# Side-chain swaps in a nanobody aimed at a CBS domain protein

The target is a CBS domain-containing protein from an unclassified Rhodospirillales bacterium, and the sequence used here may be just one domain of it. The binding site combines the target's N-terminal stretch with a long helix near its C-terminus.

Target sequence: MAQSQQTIRSVMKSRTAPLATCGAGDTVQTAIELLDRHKVGALPVTDGDGRLVGIISQRDVIRGLAEKQAAVLANPVGSLMTRDVATCTPETEFEAVALLMDARHIRHLPVVEAGRVIDMVSLRDVVAHRMAEAEIEADVLREVARASGGVSAV

Starting nanobody: QVQLVESGGGLAQAGGSLRLSCAASGRTSSRIVTAWFRQPPGKEREFVAAGFRKTGKKYYADSVKGRFTISRDNAKNTVYLQMNSLKPEDTAVYYCAAFAIPIGAGTSWQRYWGQGTQVTVSS

Predicted structure:
Amino acid sequence: MAQSQQTIRSVMKSRTAPLATCGAGDTVQTAIELLDRHKVGALPVTDGDGRLVGIISQRDVIRGLAEKQAAVLANPVGSLMTRDVATCTPETEFEAVALLMDARHIRHLPVVEAGRVIDMVSLRDVVAHRMAEAEIEADVLREVARASGGVSAV
Amino acid sequence: QVQLVESGGGLAQAGGSLRLSCAASGRTSSRIVTAWFRQPPGKEREFVAAGFRKTGKKYYADSVKGRFTISRDNAKNTVYLQMNSLKPEDTAVYYCAAFAIPIGAGTSWQRYWGQGTQVTVSS
Repeated sequence: MAQSQQTIRSVMKSRTAPLATCGAGDTVQTAIELLDRHKVGALPVTDGDGRLVGIISQRDVIRGLAEKQAAVLANPVGSLMTRDVATCTPETEFEAVALLMDARHIRHLPVVEAGRVIDMVSLRDVVAHRMAEAEIEADVLREVARASGGVSAV
Repeated sequence: QVQLVESGGGLAQAGGSLRLSCAASGRTSSRIVTAWFRQPPGKEREFVAAGFRKTGKKYYADSVKGRFTISRDNAKNTVYLQMNSLKPEDTAVYYCAAFAIPIGAGTSWQRYWGQGTQVTVSS
């Protein structure tokens, strides 16, 4: 029953470039530049060994700007990042990830393997995957409908 | 990338039963829908049955409803078509199809076909 489902590994795209990350000692300005350059909503914050120490998101940046205006740009990422970070692994079931993200109101979830961050799953990725599943189902239902009419015509 | 192999075809008498199997091999992926199609002699390929992985819903062509049952064994990565109360009109090459997202493809999905297995139902 359970392990018949898709895992995060099956949903992950092959990467064309290394995962964008930053360090807790980087400036918020640097994080903003990385977010924009890589077109992502959040960055995993890692230590020198590639271990996850936090996430900095567009929402974190907005909150920092609302509190401190432009002054926040010079602050370290560590002063603004979210530290209580749920994670998953490539073997985590896709539906379990979707449920976790919904239950905890998470928009971005780091993927960890062997103690290192290897990818990031976004809520957008989850939605896109469910839409692809729906597209497949719609295609098959059109075949079912044609088969009802087609069976009659034969 | 994904290879489907049908088995279980052969000769049956009218009123008899056969069970077709469709095993996936190679770099497997999440099979969102697995379906059976058939091609009767001299006719176009037609839909027989489909099973939706997520909802568990099953769909059948009117001509086989009540007689054929699609099922799945996730541990063996295999889908079955149990064909009961066979009729001569069920004679066809039966094809397994999978609608799946290959590993590493993100959300790009594909339709995969097996080679087919012959089912012949005699009077």

All structures and binding outcomes here come from computation, and none has been measured. Residues are numbered sequentially along each chain, without an antibody numbering scheme. Every swap is in the nanobody, and each variant is compared with the baseline, meaning the best design up to that point.

1. Q: What does F99E do? The nanobody's Phe99, in CDR3, rests against the target's Ile136 and Val140. A: Predicted binding is about unchanged. The pose shifts, and Glu99 keeps Ile136 but loses Val140. Hydrogen bonds to the target's Gln6 and Ser14 disappear, while the nanobody's Ile101 settles against the long helix, which may offset the losses.

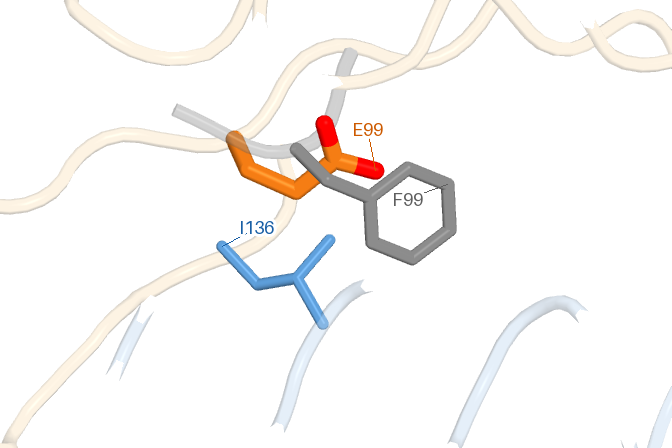
F99E beside target Ile136, with the old binder laid onto the new pose, the old side chain gray, the new one orange and target residues blue. The close-ups each come from a single predicted structure, whose polar contacts are dashed; the text counts only contacts that most of the models share.

2. Q: How does R31I fare? Arg31, in CDR1, has no lasting contact with the target. A: This variant is predicted to bind better and becomes the baseline. Ile31 makes no lasting contact either, so the effect is probably indirect. The hydrogen bond to the target's Gln6 passes from the nanobody's Ser30 to its Ser29 backbone, and its Ile101 gains contact with the target's Ala132.

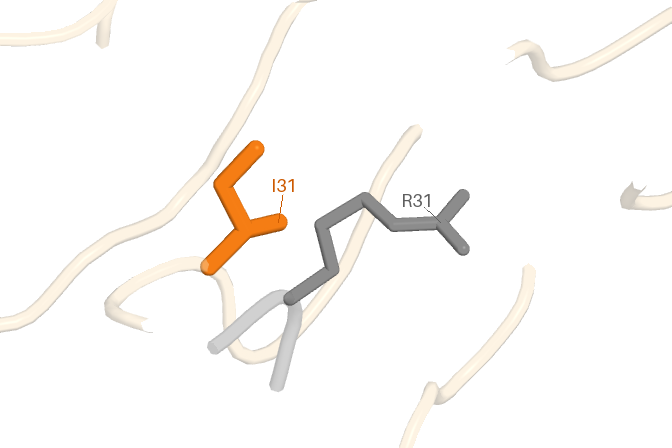
R31I, with no target residue near enough to be drawn.

3. Q: What about F99L, which puts an aliphatic side chain where Phe99 meets the target's Ile136 and Val140? A: There is no real change in predicted binding, and the baseline stays. Leu99 reaches only Ile136, though polar contacts appear elsewhere. As with glutamate, losing this position's contact with Val140 seems tolerable.

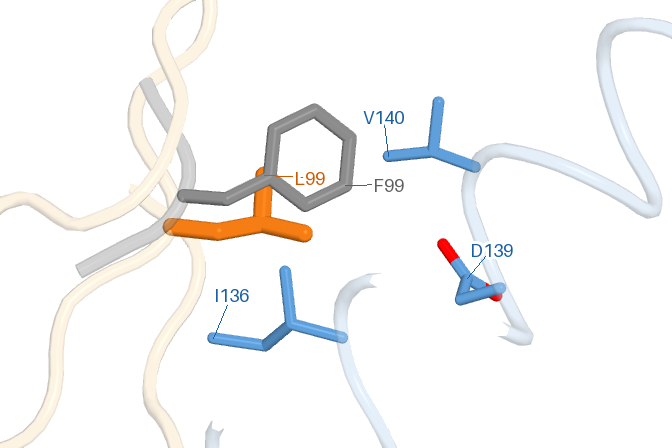
F99L with target Ile136, Asp139 and Val140.

4. Q: What happens with I101R/G106W in CDR3? Ile101 lies against the target's His129, Ala132, Glu133 and Ile136, while Gly106 just grazes its Ala128. A: The pair is predicted to bind far worse and is dropped. No reliable pose emerges, so there are no new contacts to read. Burying a charge at 101 or crowding the helix at 106 could each be responsible.

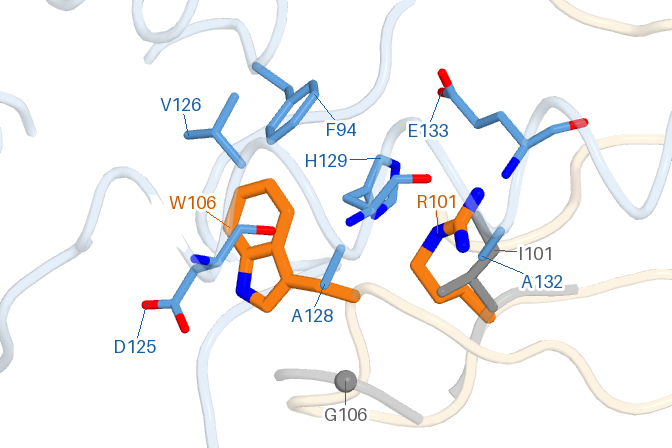
I101R/G106W laid onto the earlier design's pose, with target residues including Asp125, Ala128, His129, Ala132 and Glu133.

5. Q: Does S29H/I103V make a difference? Ser29 in CDR1 hydrogen-bonds through its backbone to the target's Gln6, and Ile103 in CDR3 touches its Ser10, Lys13 and Ser14. A: Predicted binding stays about level, so neither swap is kept. His29 retains the backbone bond and adds contact with Arg9 and Ser10, while the shorter Val103 lets go of Ser10. The two effects may cancel, or both may be minor.

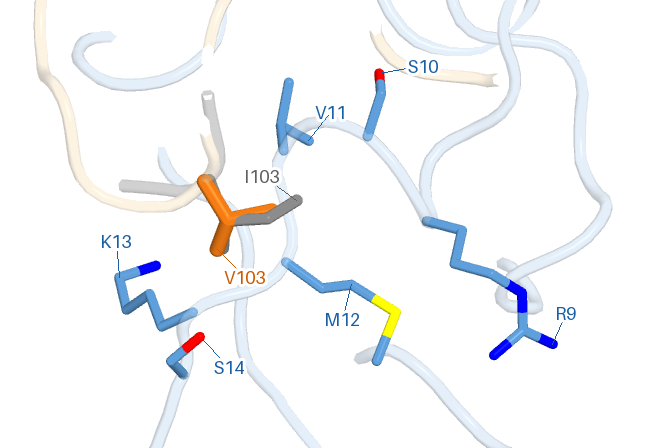
I103V beside the target stretch from Arg9 to Ser14.

6. Q: Next is R53V, in CDR2, where Arg53 leans on the target's Ser4 and hydrogen-bonds to it. What follows? A: Predicted binding is essentially unchanged, and Arg53 stays. Val53 only brushes Ser4, while the nanobody's Trp109 gains contacts with the target's Ala132 and Glu135. The bond to Ser4 appears dispensable in this design.

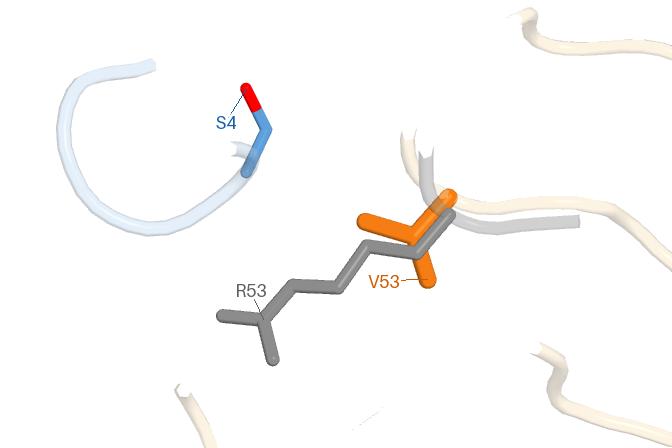
R53V next to target Ser4.

7. Q: How does V33G/R111L turn out? Val33 in CDR1 sits against the target's Ile136 and Val140, and Arg111 in CDR3 forms a salt bridge with its Asp139. A: Predicted binding is sharply reduced, with no trustworthy pose, and the pair is discarded. Glycine strips away a hydrophobic side chain and leucine removes a charge partner. Either loss could matter, and this variant cannot separate them.

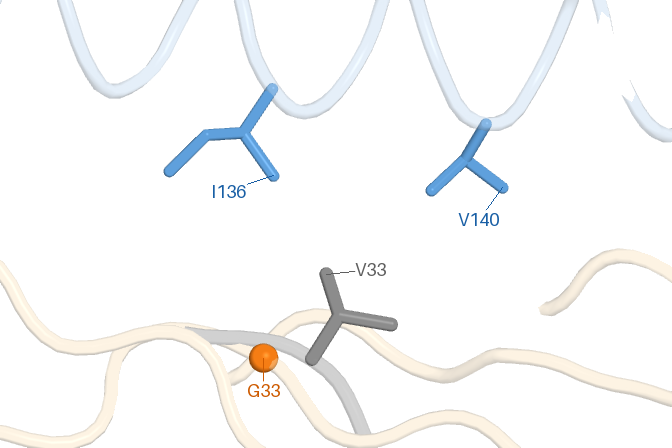
V33G with target Ile136 and Val140.

8. Q: What comes of G106R, where Gly106 lightly touches the target's Ala128? A: The variant is predicted to bind about as well as the baseline, which stands. Arg106 forms a salt bridge with the target's Asp125 but also lies against its positively charged Lys13. Attraction and repulsion plausibly balance.

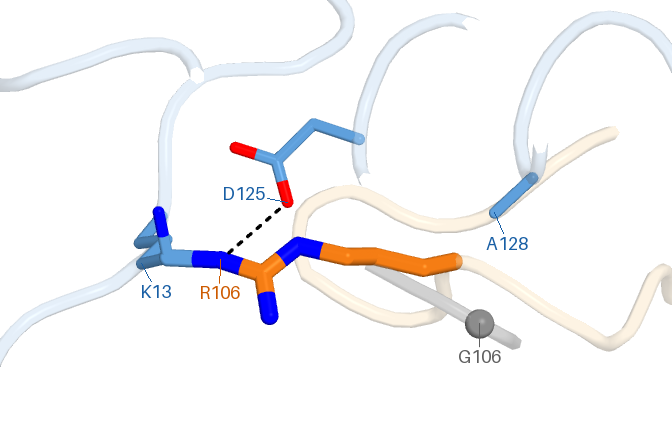
G106R among target Lys13, Asp125 and Ala128.

9. Q: What is the effect of A105P? Ala105, in CDR3, makes no persistent contact with the target. A: Predicted binding hardly moves, and the swap is left behind. Pro105 makes a backbone hydrogen bond to the target's Lys13, and other hydrogen bonds appear. However, the nanobody's Val33 and Phe99 both lose touch with the target's Val140, so this looks like an even trade.

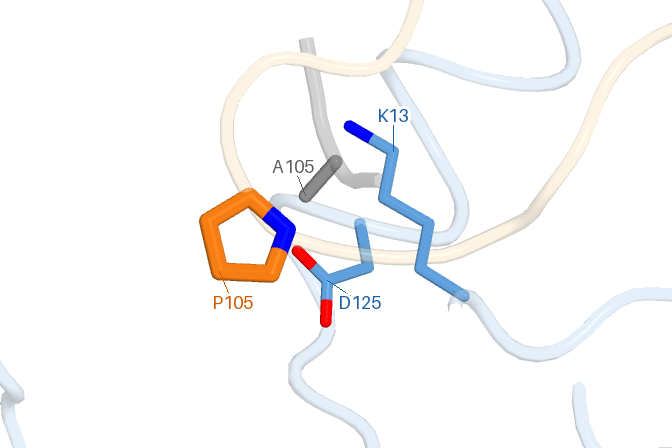
A105P near target Lys13 and Asp125.

10. Q: And S29T, at the serine whose backbone bonds to the target's Gln6? A: Predicted binding is about the same, so Ser29 remains. Thr29 makes the same bond, as His29 did. A contact made through the main chain can likely accommodate a range of side chains.

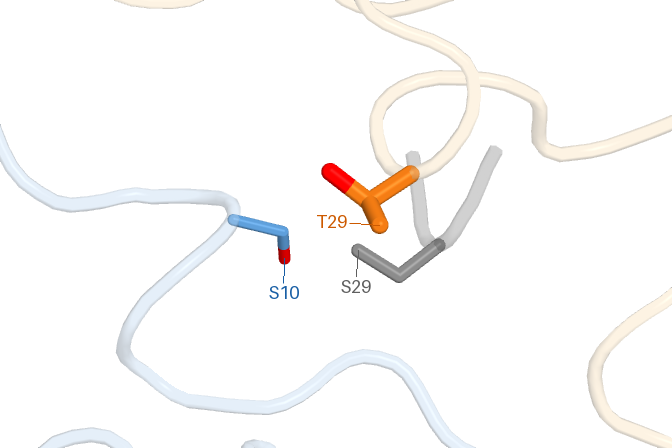
S29T beside target Ser10.

11. Q: What does W109M do? Trp109, in CDR3, lies against the target's Ile136 and Asp139. A: This swap is predicted to diminish binding greatly, and it is not kept. The variant has no dependable pose. Methionine is hydrophobic too, so the result suggests a need for tryptophan's broad, rigid ring, whether to cover the helix or to support the loop.

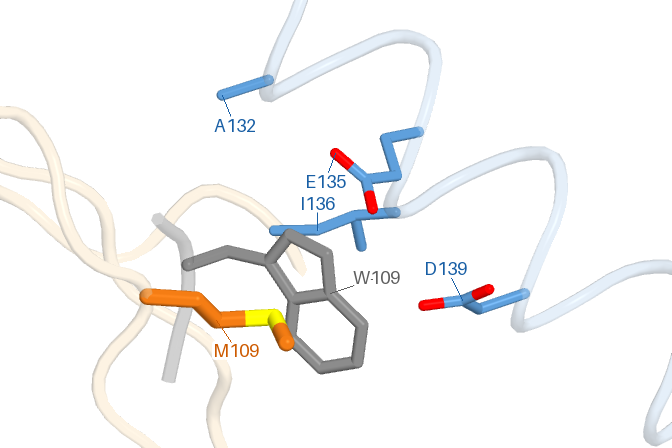
W109M with target Ala132, Glu135, Ile136 and Asp139.

12. Q: How about T34D/I103Y? Thr34 in CDR1 has no regular target contact, while Ile103 rests on the target's Ser10, Lys13 and Ser14. A: Predicted binding is improved, and both swaps join R31I in the baseline. Asp34 has no regular contact either, and Tyr103 only skims Arg9, Ser10, Met12 and Ser14. These contacts do not explain the gain, and neither swap can be credited alone.

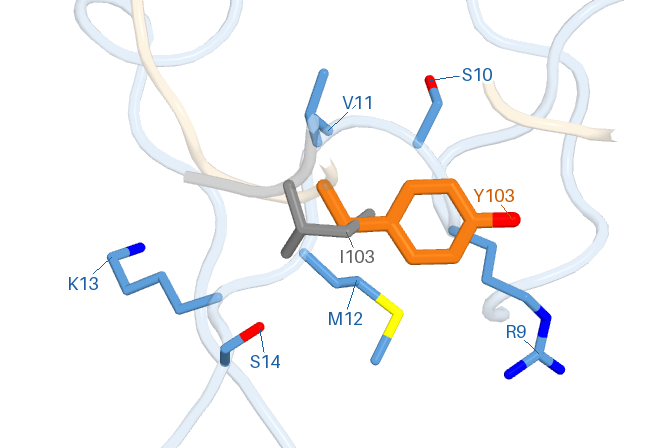
I103Y beside the target stretch from Arg9 to Ser14.

13. Q: What happens with T28G/F99W? Thr28 in CDR1 makes no lasting target contact, and Phe99 still meets the target's Ile136 and Val140. A: The pair is predicted to boost binding and is carried forward. Trp99 keeps both hydrophobic contacts and adds a hydrogen bond to Asp139, while the nanobody's Arg111 gains a salt bridge with the target's Glu143. Tryptophan's ring NH suits a greasy patch bordered by an acid, although Gly28, still without lasting contact, may also contribute.

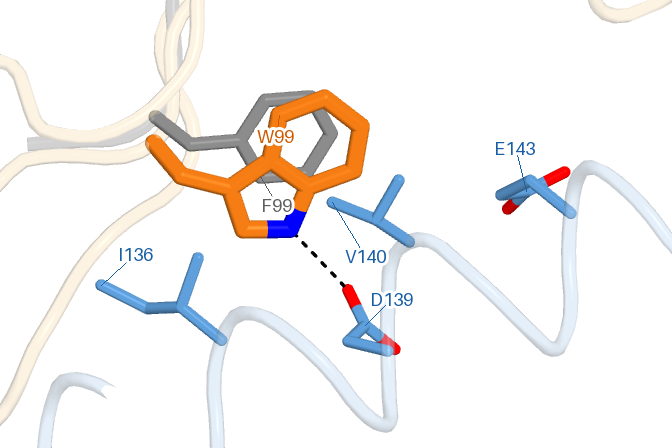
F99W with target Ile136, Asp139, Val140 and Glu143.

14. Q: How does W99Y compare? Trp99 covers the target's Ile136 and Val140 and hydrogen-bonds to its Asp139. A: The variant is predicted to bind worse, so tryptophan stays. Tyr99 keeps all those contacts, but hydrogen bonds to the target's Gln3 and Val11 are lost elsewhere. The differently shaped ring may seat the nanobody less favorably against the N-terminal stretch.

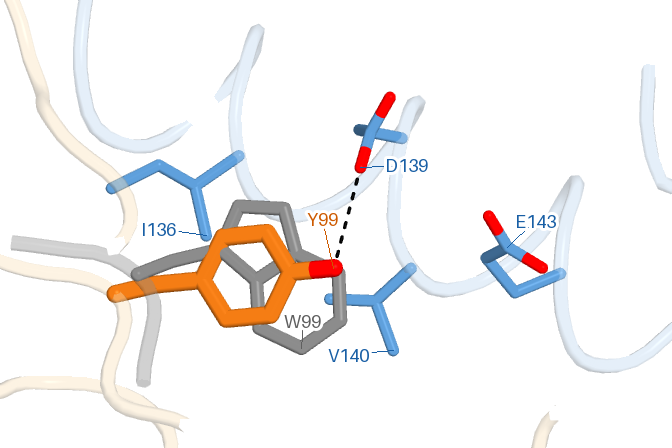
W99Y with target Ile136, Asp139, Val140 and Glu143.

15. Q: What about R53V/W99S? Arg53 now touches the target's Ser4 and pairs with it backbone to backbone, while Trp99 spans its Ile136, Asp139 and Val140. A: Predicted binding is reduced, and the baseline holds. Val53 has no steady hold on the target, and Ser99 touches only Ile136. R53V alone was neutral in an earlier design, which makes the lost tryptophan the likelier cause without proving it.

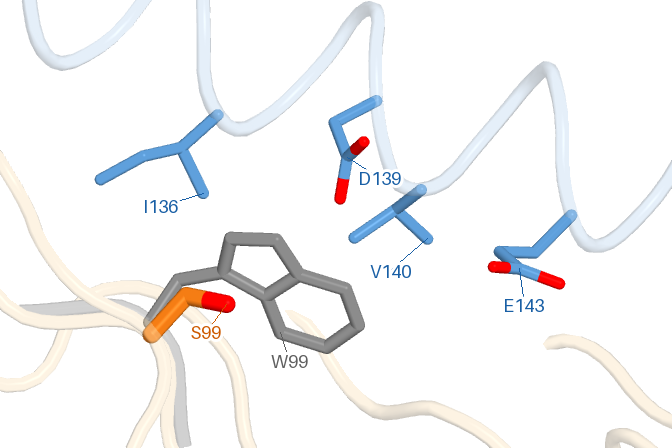
W99S with target Ile136, Asp139, Val140 and Glu143.

16. Q: What does G106E bring, given Gly106's faint contact with the target's Ala128? A: It is predicted to diminish binding and is set aside. Glu106 finds no stable partner, and backbone hydrogen bonds to the target's Gln5, Gln6 and Val11 disappear. The target's Asp125, which paired with arginine at this position, may repel a glutamate and displace the loop.

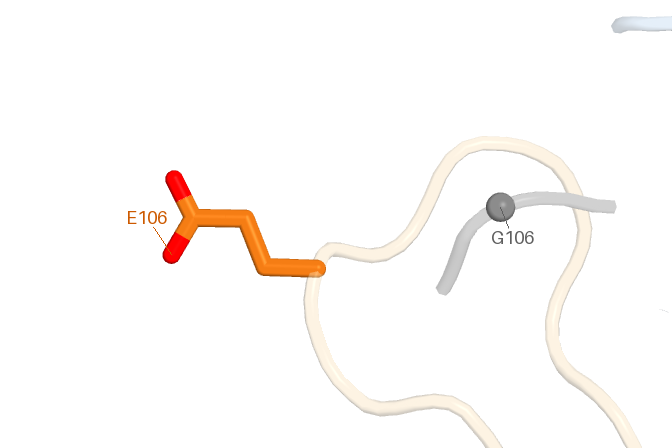
G106E with the old binder laid onto the new pose and no target residue near enough to be drawn.

17. Q: How does W99H fare, replacing the tryptophan that contacts the target's Ile136, Asp139 and Val140? A: The variant is predicted to bind worse, and Trp99 is retained. His99 preserves the same contacts, including the hydrogen bond, but the nanobody's CDR2 loses contacts with the target's Met1, Gln3 and Gln5. As with tyrosine, bonding to Asp139 is not enough, which suggests that ring size and shape matter.

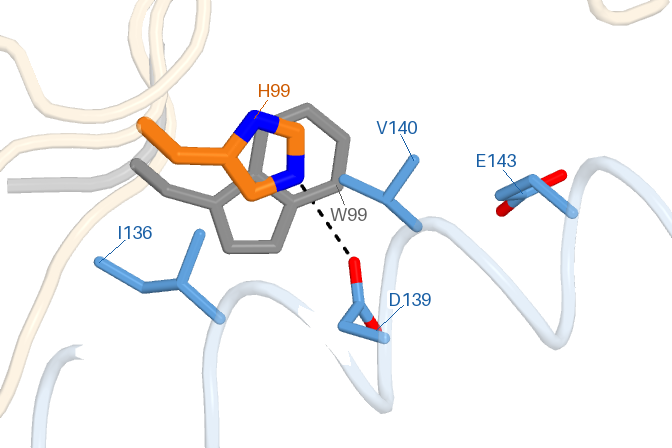
W99H with target Ile136, Asp139, Val140 and Glu143.

The best design overall is variant 13, carrying T28G/R31I/T34D/F99W/I103Y. It is predicted to bind far better than the starting nanobody, and its interface is modelled with confidence.

Final nanobody: QVQLVESGGGLAQAGGSLRLSCAASGRGSSIIVDAWFRQPPGKEREFVAAGFRKTGKKYYADSVKGRFTISRDNAKNTVYLQMNSLKPEDTAVYYCAAWAIPYGAGTSWQRYWGQGTQVTVSS

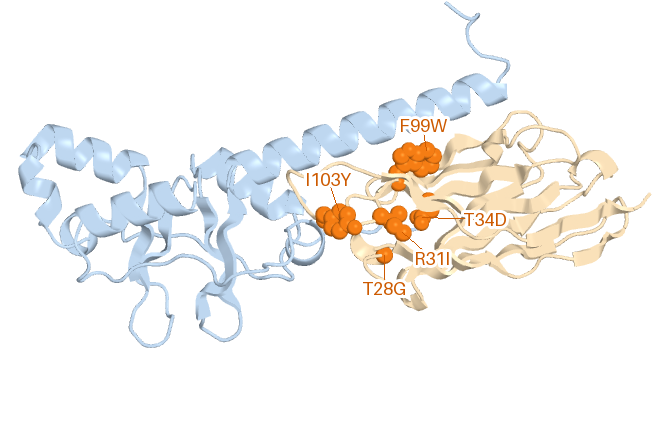
The whole final complex, with the target pale blue, the nanobody pale orange and the side chains that differ from the start shown as orange spheres.

What does this target want? The predictions favor hydrophobic cover for its long helix, centered on Ile136 and Val140. The nanobody's Ile32, Val33, Trp99, Ile101 and Trp109 supply it, while Phe47 and Tyr59 extend it to the target's Val144. Tryptophan is preferred over methionine at 109, and over tyrosine or histidine at 99, even though those rings reach the same target residues.

Around that core, the favored design meets acids with positive charges: the nanobody's Arg111 pairs with Asp139 and Glu143, and its Lys54 with Glu95 and Glu133. The target's N-terminal stretch is held largely by hydrogen bonds involving backbone atoms, and nanobody positions 29 and 53 tolerated the swaps tried there on an earlier baseline. Gly28, Ile31, Asp34 and Tyr103 all arrive with predicted gains despite little direct contact, so such positions deserve attention too.

The predictions argue against replacing either interface tryptophan with a smaller side chain, placing an acid at 106, or making the paired swaps I101R/G106W and V33G/R111L. They also caution against judging a swap by one new salt bridge or hydrogen bond, since a local gain can come with a nearby like charge or with lost contacts elsewhere.